# A nanobody against a Bacillales DUF1659 protein

## The starting interface

The starting design is a 119-residue nanobody (VHH) that sits against the strands of a DUF1659 domain-containing protein from Bacillales. Nothing here has been made or tested: all structures and binding effects are predictions.

Target sequence, possibly one domain of the protein: MNPFVFQSATMTVFYQAGVDEHGEPVVKGTTYRNLVNTVTGAQIQTVAQALVGLTDFAYIESVKTQKDLIGV

Starting binder: EVQLVESGGGLVQPGGSLRLSCAASGRTFSNYLMGWFRQAPGQEREFVALISRSGSYTDYSDSAKGRFTISRDNAKNTVYLQMNSLKPEDTGVYFCAAKDIPRERYDYWGQGTQVTVSS

Folding the sequences together gives this model.
């Protein structure tokens, strides 16, 4: 009886922000905090693409990170 | 950690094709953004192609665009580089590399496979 208890979630949005002096694509990530427990992958992707869409950068992908407390 | 082994290199005539494979062993291949690089004698290593973790995003160097295709099969822990319309300037050692996104660098490299384009 040791359930996972939601504690917090973030999303990190990855994008291509140009090319370095060696021709390698520059991959950067921006992390957004305080996601609610009920957020969906579709919601994350829609918001992340919209955020990157305000820039000249190319959207790559998003990652959700969740922390859970182990209950007793 | 992940260990990478390239294969599929060889001698090919100009205009020919090769398909490189990179077999990954170890854990969690799907957590890595994968790249192909190449190095000719006396030159710096240069970027060739990149594929995102899910495979949904790819990018190529200007010299590779339209001729090379990167792909991955996460079930087989393998990344591929299909090289078409090969030219003598494509000659070099091709390396597979895995990028640990949190560190924003390629931490794991294979030993390389030789590609020689010559008549």
């Amino acid at each position: 009886m040791n359930p996972f208890v939601f504690q917090s979630a973030t999303m990190t949005v990855f994008y291509q922000a140009g090319v370095d002096e060696h021709g390698e694509p520059v991959v950067k990530g921006t992390t957004y905090r305080n996601l609610v427990n009920t957020v969906t992958g579709a919601q994350i992707q829609t918001v992340a693409q919209a955020l990157v869409g305000l820039t000249d950068f190319a959207y790559i992908e998003s990652v959700k990170t969740q922390k859970d407390l182990i209950g007793v | 950690e992940v260990q990478l082994v390239e294969s599929g290199g060889g001698l090919v005539q100009p205009g020919g094709s090769l398909r490189l494979s990179c077999a990954a062993s170890g854990r969690t291949f799907s957590n890595y953004l994968m790249g192909w690089f190449r190095q000719a004698p006396g030159q710096e290593r240069e970027f060739v192609a990149l594929i995102s973790r899910s495979g949904s995003y790819t990018d190529y160097s200007d010299s590779a665009k339209g001729r090379f295709t990167i792909s991955r099969d996460n079930a087989k822990n393998t990344v591929y580089l299909q090289m078409n319309s090969l030219k003598p300037e494509d000659t070099g050692v091709y390396f597979c590399a895995a990028k640990d996104i949190p560190r924003e660098r390629y931490d794991y490299w294979g030993q390389g496979t030789q590609v020689t384009v010559s008549s």

Numbering is sequential along each chain, with no antibody scheme. In the binder's CDR2, R53 lies against target F14 and holds target E61 through a salt bridge and a backbone hydrogen bond. Y57 rests on target I60, and D59 hydrogen-bonds to target Q16. Binder F37, F47, L50 and D59 cover the target's G23–E24–P25 stretch. From CDR3, K99 forms a salt bridge with target E24, Y106 leans on that same glutamate, and I101 meets target F14.

Each mutant is built on and compared with the baseline, the best design so far.

## CDR2 and CDR3 around target F14 and I60

The first mutant is Y57I+I101N, at the binder residues touching target I60 and F14 respectively. Predicted binding is severely impaired, and no reliable pose emerges. Losing an aromatic ring and putting a polar amide beside a phenylalanine could each weaken hydrophobic contact.

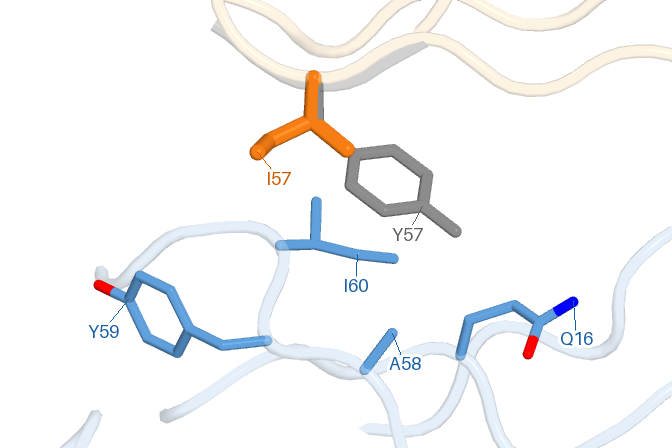
Y57I overlaid on the baseline pose near target Q16, A58, Y59 and I60, with the old side chain gray, the new one orange and target residues blue. Here and below, any dashes link polar atoms that lie close in one sampled model; only those that persist from model to model count as bonds in the text.

R53N+S54Y replaces the arginine that engages target F14 and E61, and a serine that just grazes E61. It loses heavily to the baseline on predicted affinity, with no dependable placement. Tyrosine may be too bulky for this turn of CDR2, though its effect cannot be separated from the asparagine's.

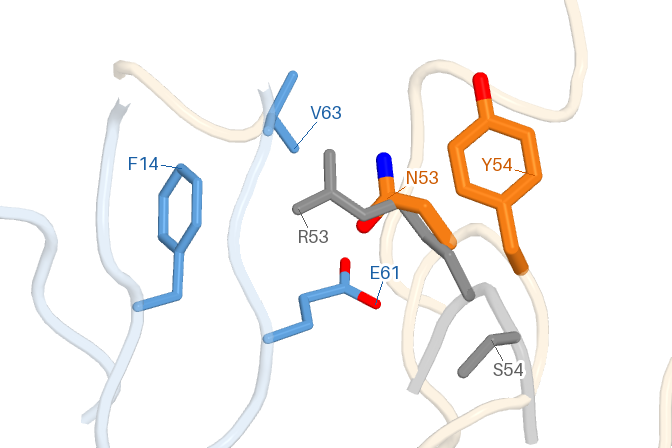
R53N+S54Y with target F14, E61 and V63.

In S52K+Y106A, the original serine skims target I60 and E61, and the tyrosine rests on target E24. The mutant is predicted to lose much of its affinity, and its pose is uncertain. Lysine could complement E61 in charge but may lack room, while alanine removes the ring beside E24.

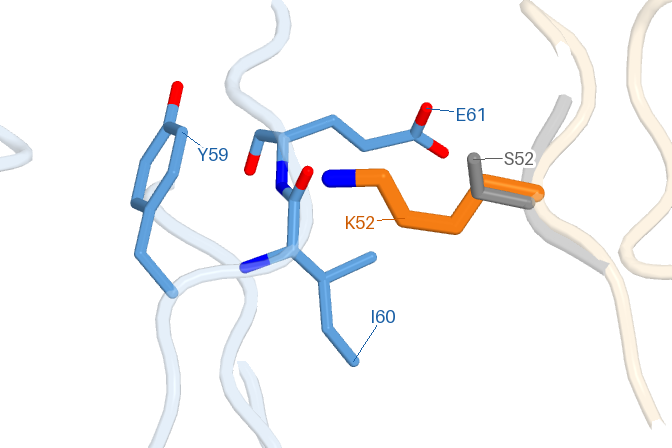
S52K overlaid on the baseline pose beside target Y59, I60 and E61.

## The target's E24–G29 stretch and the E61 edge

L33R+Y106F alters a CDR1 leucine that brushes target V27, along with the tyrosine on target E24. In predicted binding it badly underperforms the baseline, and no convincing complex forms. Y106F removes only a hydroxyl, so a charge beside the nonpolar V27 is the more obvious suspect, though this is an inference.

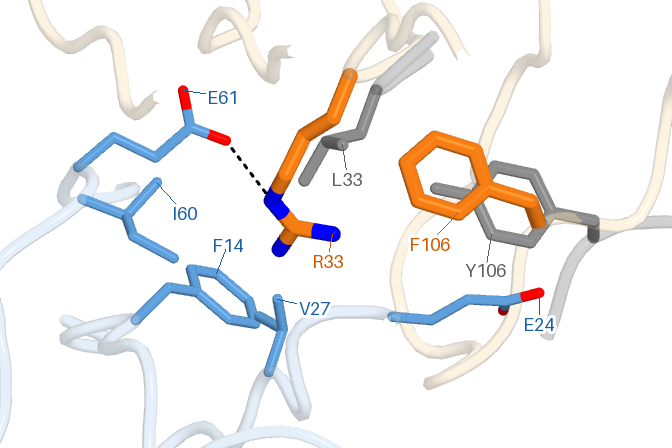
L33R+Y106F with target F14, E24, V27, I60 and E61.

S52T+E104L changes two light contacts: binder S52 with target I60 and E61, and binder E104 with target V27 and G29. It renders the binder far less potent in the prediction, with no settled pose. Such slight contacts do not explain so large a drop; the loops may depend on these residues for their shape.

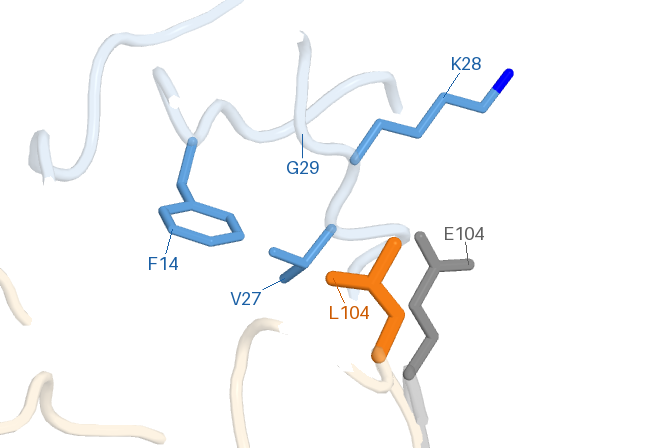
E104L near target F14, V27, K28 and G29.

The binder is next changed by R53K+S54Y, again at the salt bridge to target E61 and the serine beside it. A large impairment in binding is predicted, and the binder cannot be placed reliably. Keeping the positive charge is not enough. Both S54Y mutants fare badly, which suggests crowding at position 54.

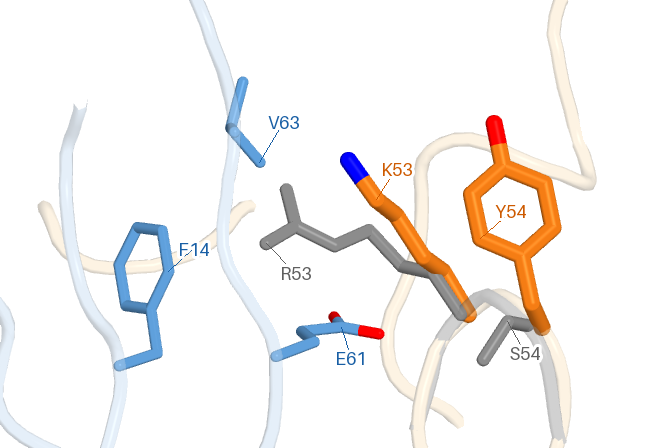
R53K+S54Y overlaid on the baseline pose near target F14, E61 and V63.

R53V+I101L swaps two binder residues that touch target F14, including the salt-bridge partner of target E61. It roughly ties the baseline on predicted affinity and is not carried forward. L101 still meets F14. V53 lies against E61 and keeps the backbone hydrogen bond, while binder S52 gains a hydrogen bond to E61. The salt bridge thus appears dispensable, perhaps because serine helps satisfy the glutamate.

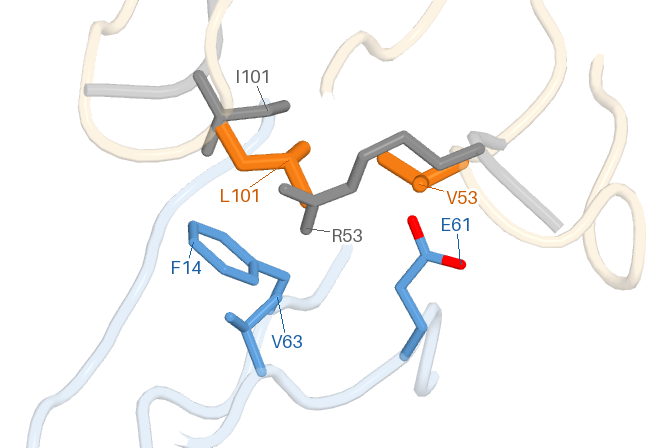
R53V+I101L with target F14, E61 and V63.

## The hydrophobic contacts at target F14 and I60

Y57D+I101F replaces the binder's tyrosine on target I60 and its isoleucine on target F14. Predicted affinity falls sharply, and no trustworthy pose remains. Aspartate is a poor partner for isoleucine and may be repelled by nearby target E61. Phenylalanine could also be too large at 101.

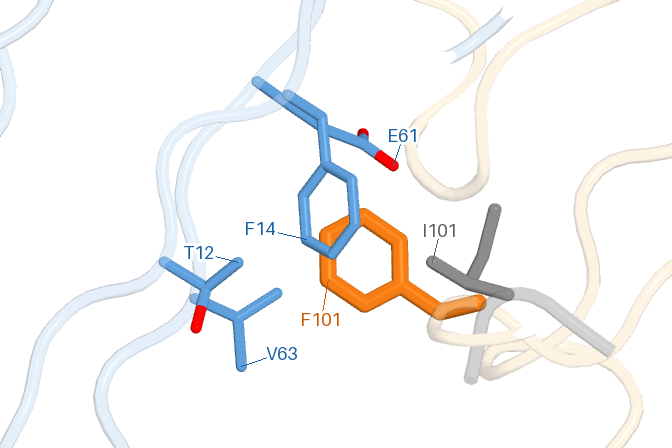
I101F overlaid on the baseline pose among target T12, F14, E61 and V63.

D100F+I101L pairs a CDR3 position that has no consistent target contact with the one on target F14. It about matches the baseline in predicted binding, so the baseline stays. F100 finds no lasting partner, and the binder shifts, leaving L101 only grazing target V63. Binder L33 and S52 now press on target E61, and Y57 on target Q16. Meanwhile binder F37 leaves target E24, L50 leaves target P25, and D59 loses its hydrogen bond to Q16. Gains and losses seem to cancel.

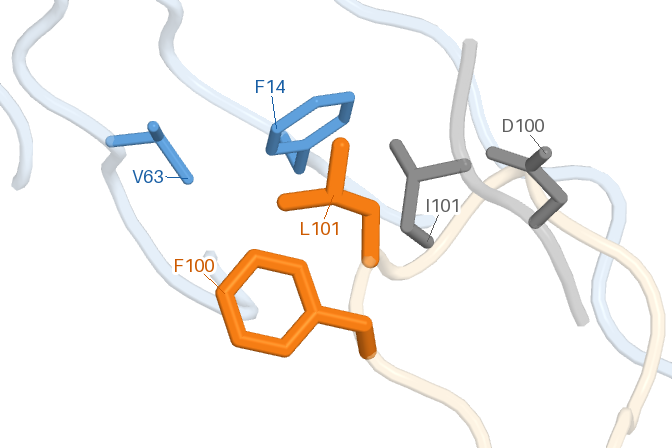
D100F+I101L with target F14 and V63.

## CDR2 along target A58–E61

S54K+Y57I changes the binder's serine at the edge of target E61 and its tyrosine on target I60. The result is a much less potent binder in the prediction, without a credible pose. Offering E61 another positive charge does not rescue Y57I, and isoleucine probably cannot cover the surface that a flat ring does.

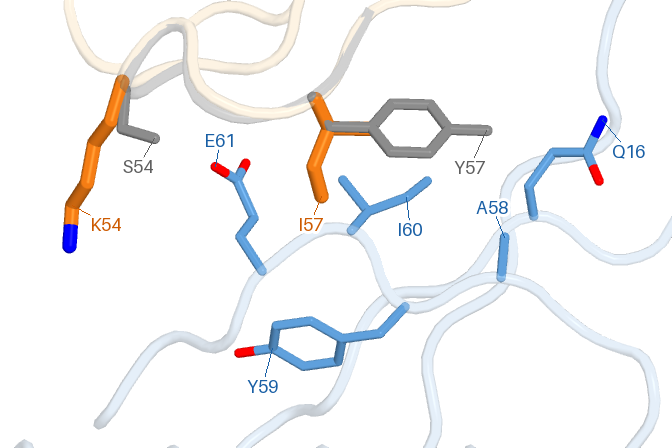
S54K+Y57I overlaid on the baseline pose near target Q16, A58, Y59, I60 and E61.

S52T+R53K makes two conservative changes, at the serine skimming target I60 and E61 and the arginine on target F14 and E61. Modelled binding is strongly impaired, with the placement unresolved. Valine was tolerated at 53, which points toward S52T: even one added methyl group may be too much. Lysine has also appeared only in poor mutants, however.

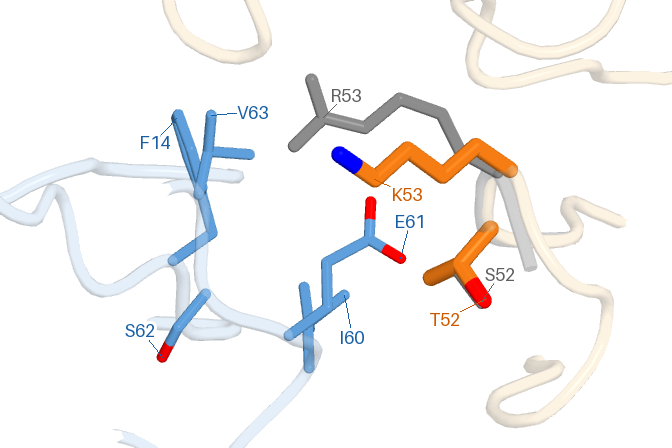
S52T+R53K overlaid on the baseline pose near target F14, I60, E61, S62 and V63.

S52L+Y57N replaces two binder residues flanking target I60, the serine that brushes it and the tyrosine that rests on it. It trails the baseline by a wide margin in predicted affinity and yields no reliable complex. Leucine may crowd position 52, while asparagine offers I60 little nonpolar surface.

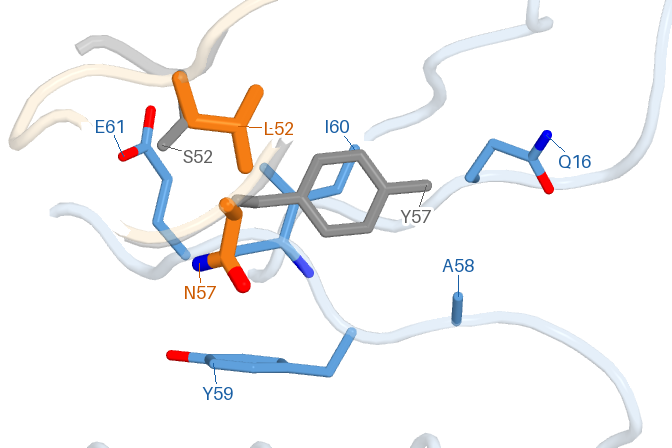
S52L+Y57N overlaid on the baseline pose beside target Q16, A58, Y59, I60 and E61.

Y57E+Y106K puts charges in place of the binder tyrosines on target I60 and E24. The mutant is expected to lose a great deal of affinity, and its position is uncertain. Any attraction between lysine and E24 apparently fails to offset the loss of the rings and an added acid near target E61.

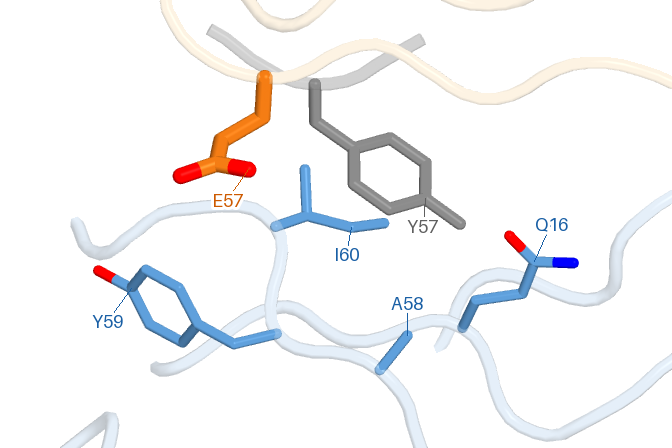
Y57E with target Q16, A58, Y59 and I60.

## CDR3 at target F14, and the P25–V27 patch

I101P+P102Y changes the binder's isoleucine on target F14 and the neighboring proline, which has no persistent target contact. It outperforms the baseline in predicted binding and becomes the new baseline. P101 and Y102 both lie against F14. Binder Y57 also reaches target A58, and K99 reaches target V27. Moving the proline back one place may keep the loop stiff while presenting an aromatic ring to F14, but neither change is examined alone.

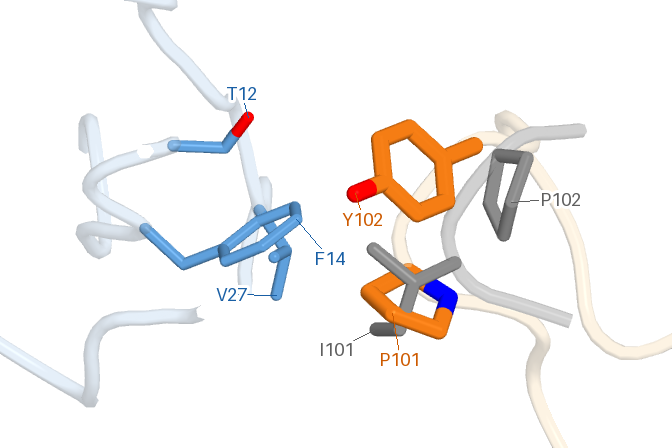
I101P+P102Y with target T12, F14 and V27.

On this baseline, R53H+P101W replaces the arginine on target F14 and E61 and the new proline on F14. It makes the binder far less potent in the prediction, and no pose is dependable. Tryptophan may overfill position 101, as phenylalanine may have, and it removes the proline's restraint on the loop. Histidine could contribute too.

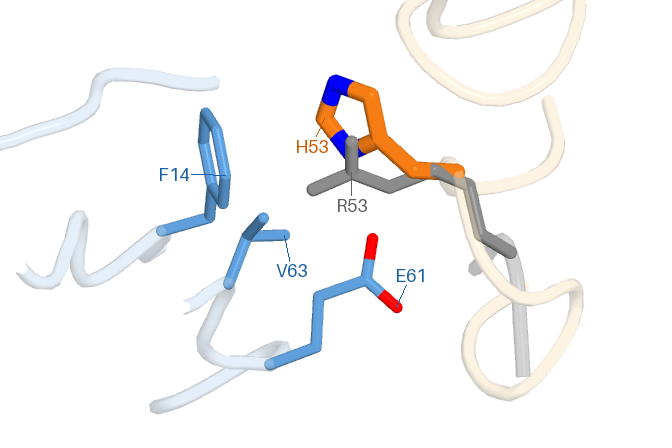
R53H with target F14, E61 and V63.

L33K+L50M changes two binder leucines: L33, now firmly against target V27, and L50, on target P25. A severe impairment in binding is predicted, without a well-defined complex. As with L33R, a charge probably suits V27 poorly. Methionine remains hydrophobic, and its share of the loss is unclear.

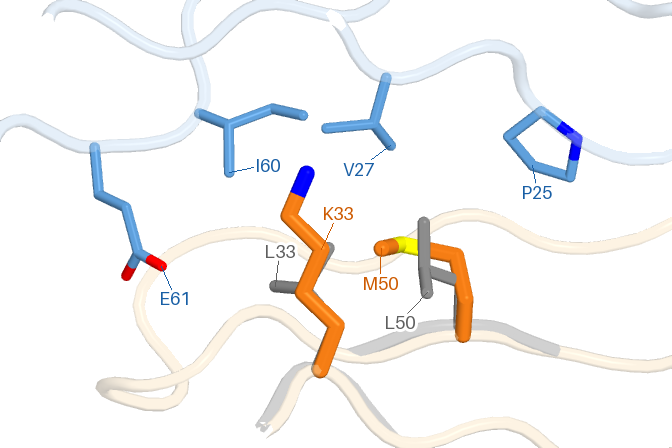
L33K+L50M overlaid on the baseline pose near target P25, V27, I60 and E61.

L50F+R53A replaces the binder's leucine on target P25 and its arginine on target F14 and E61. It wins against the baseline on predicted affinity and is carried forward. F50 spans P25 and target V27, while binder K99 loses its V27 contact. A53 keeps only the backbone hydrogen bond to E61, and binder S52 gains a hydrogen bond to that glutamate, as it did in the R53V mutant. The ring likely fills the nonpolar patch more fully, and a small residue at 53 may let CDR2 settle around E61. The two contributions cannot be separated.

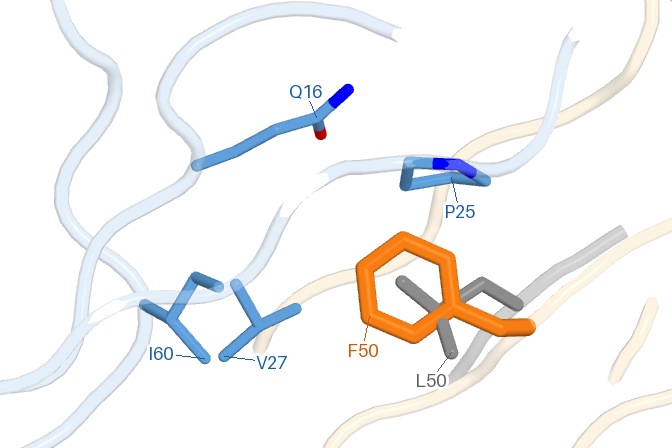
L50F with target Q16, P25, V27 and I60.

## The resulting interface

The best design is L50F+R53A+I101P+P102Y. It is predicted to bind far better than the starting nanobody, although its modelled interface is only moderately certain.

Its sequence: EVQLVESGGGLVQPGGSLRLSCAASGRTFSNYLMGWFRQAPGQEREFVAFISASGSYTDYSDSAKGRFTISRDNAKNTVYLQMNSLKPEDTGVYFCAAKDPYRERYDYWGQGTQVTVSS

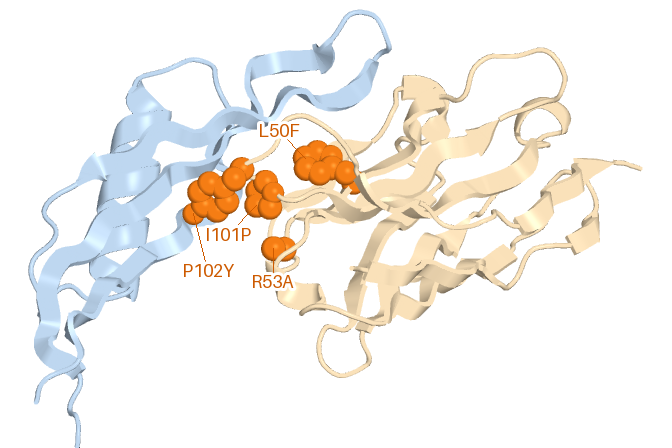
The whole final complex, with the target pale blue, the binder pale orange and the side chains that differ from the start as orange spheres.

The predictions favor nonpolar and aromatic cover over the target's strands. Binder P101 and Y102 enclose target F14, with Y102 extending to target T12. Binder F50 bridges target P25 and V27, supported by L33 on V27, F47 on P25, and both F37 and F47 on target E24. Tyrosine is favored at binder position 57, where it lies across target A58, Y59 and I60 and joins binder D59 in hydrogen-bonding to target Q16.

At target E61, the predictions favor small residues and hydrogen bonds, supplied by binder S52, S54 and the backbone at A53. No salt bridge is needed there.

Because every change came paired with another, what to avoid is inferred. The predictions disfavor anything larger than serine at binder positions 52 and 54, positive charge at 33, loss of the ring at 57, and a polar or large aromatic side chain at 101. Every mutant that replaces binder Y106 also fares badly, so the predictions favor keeping it.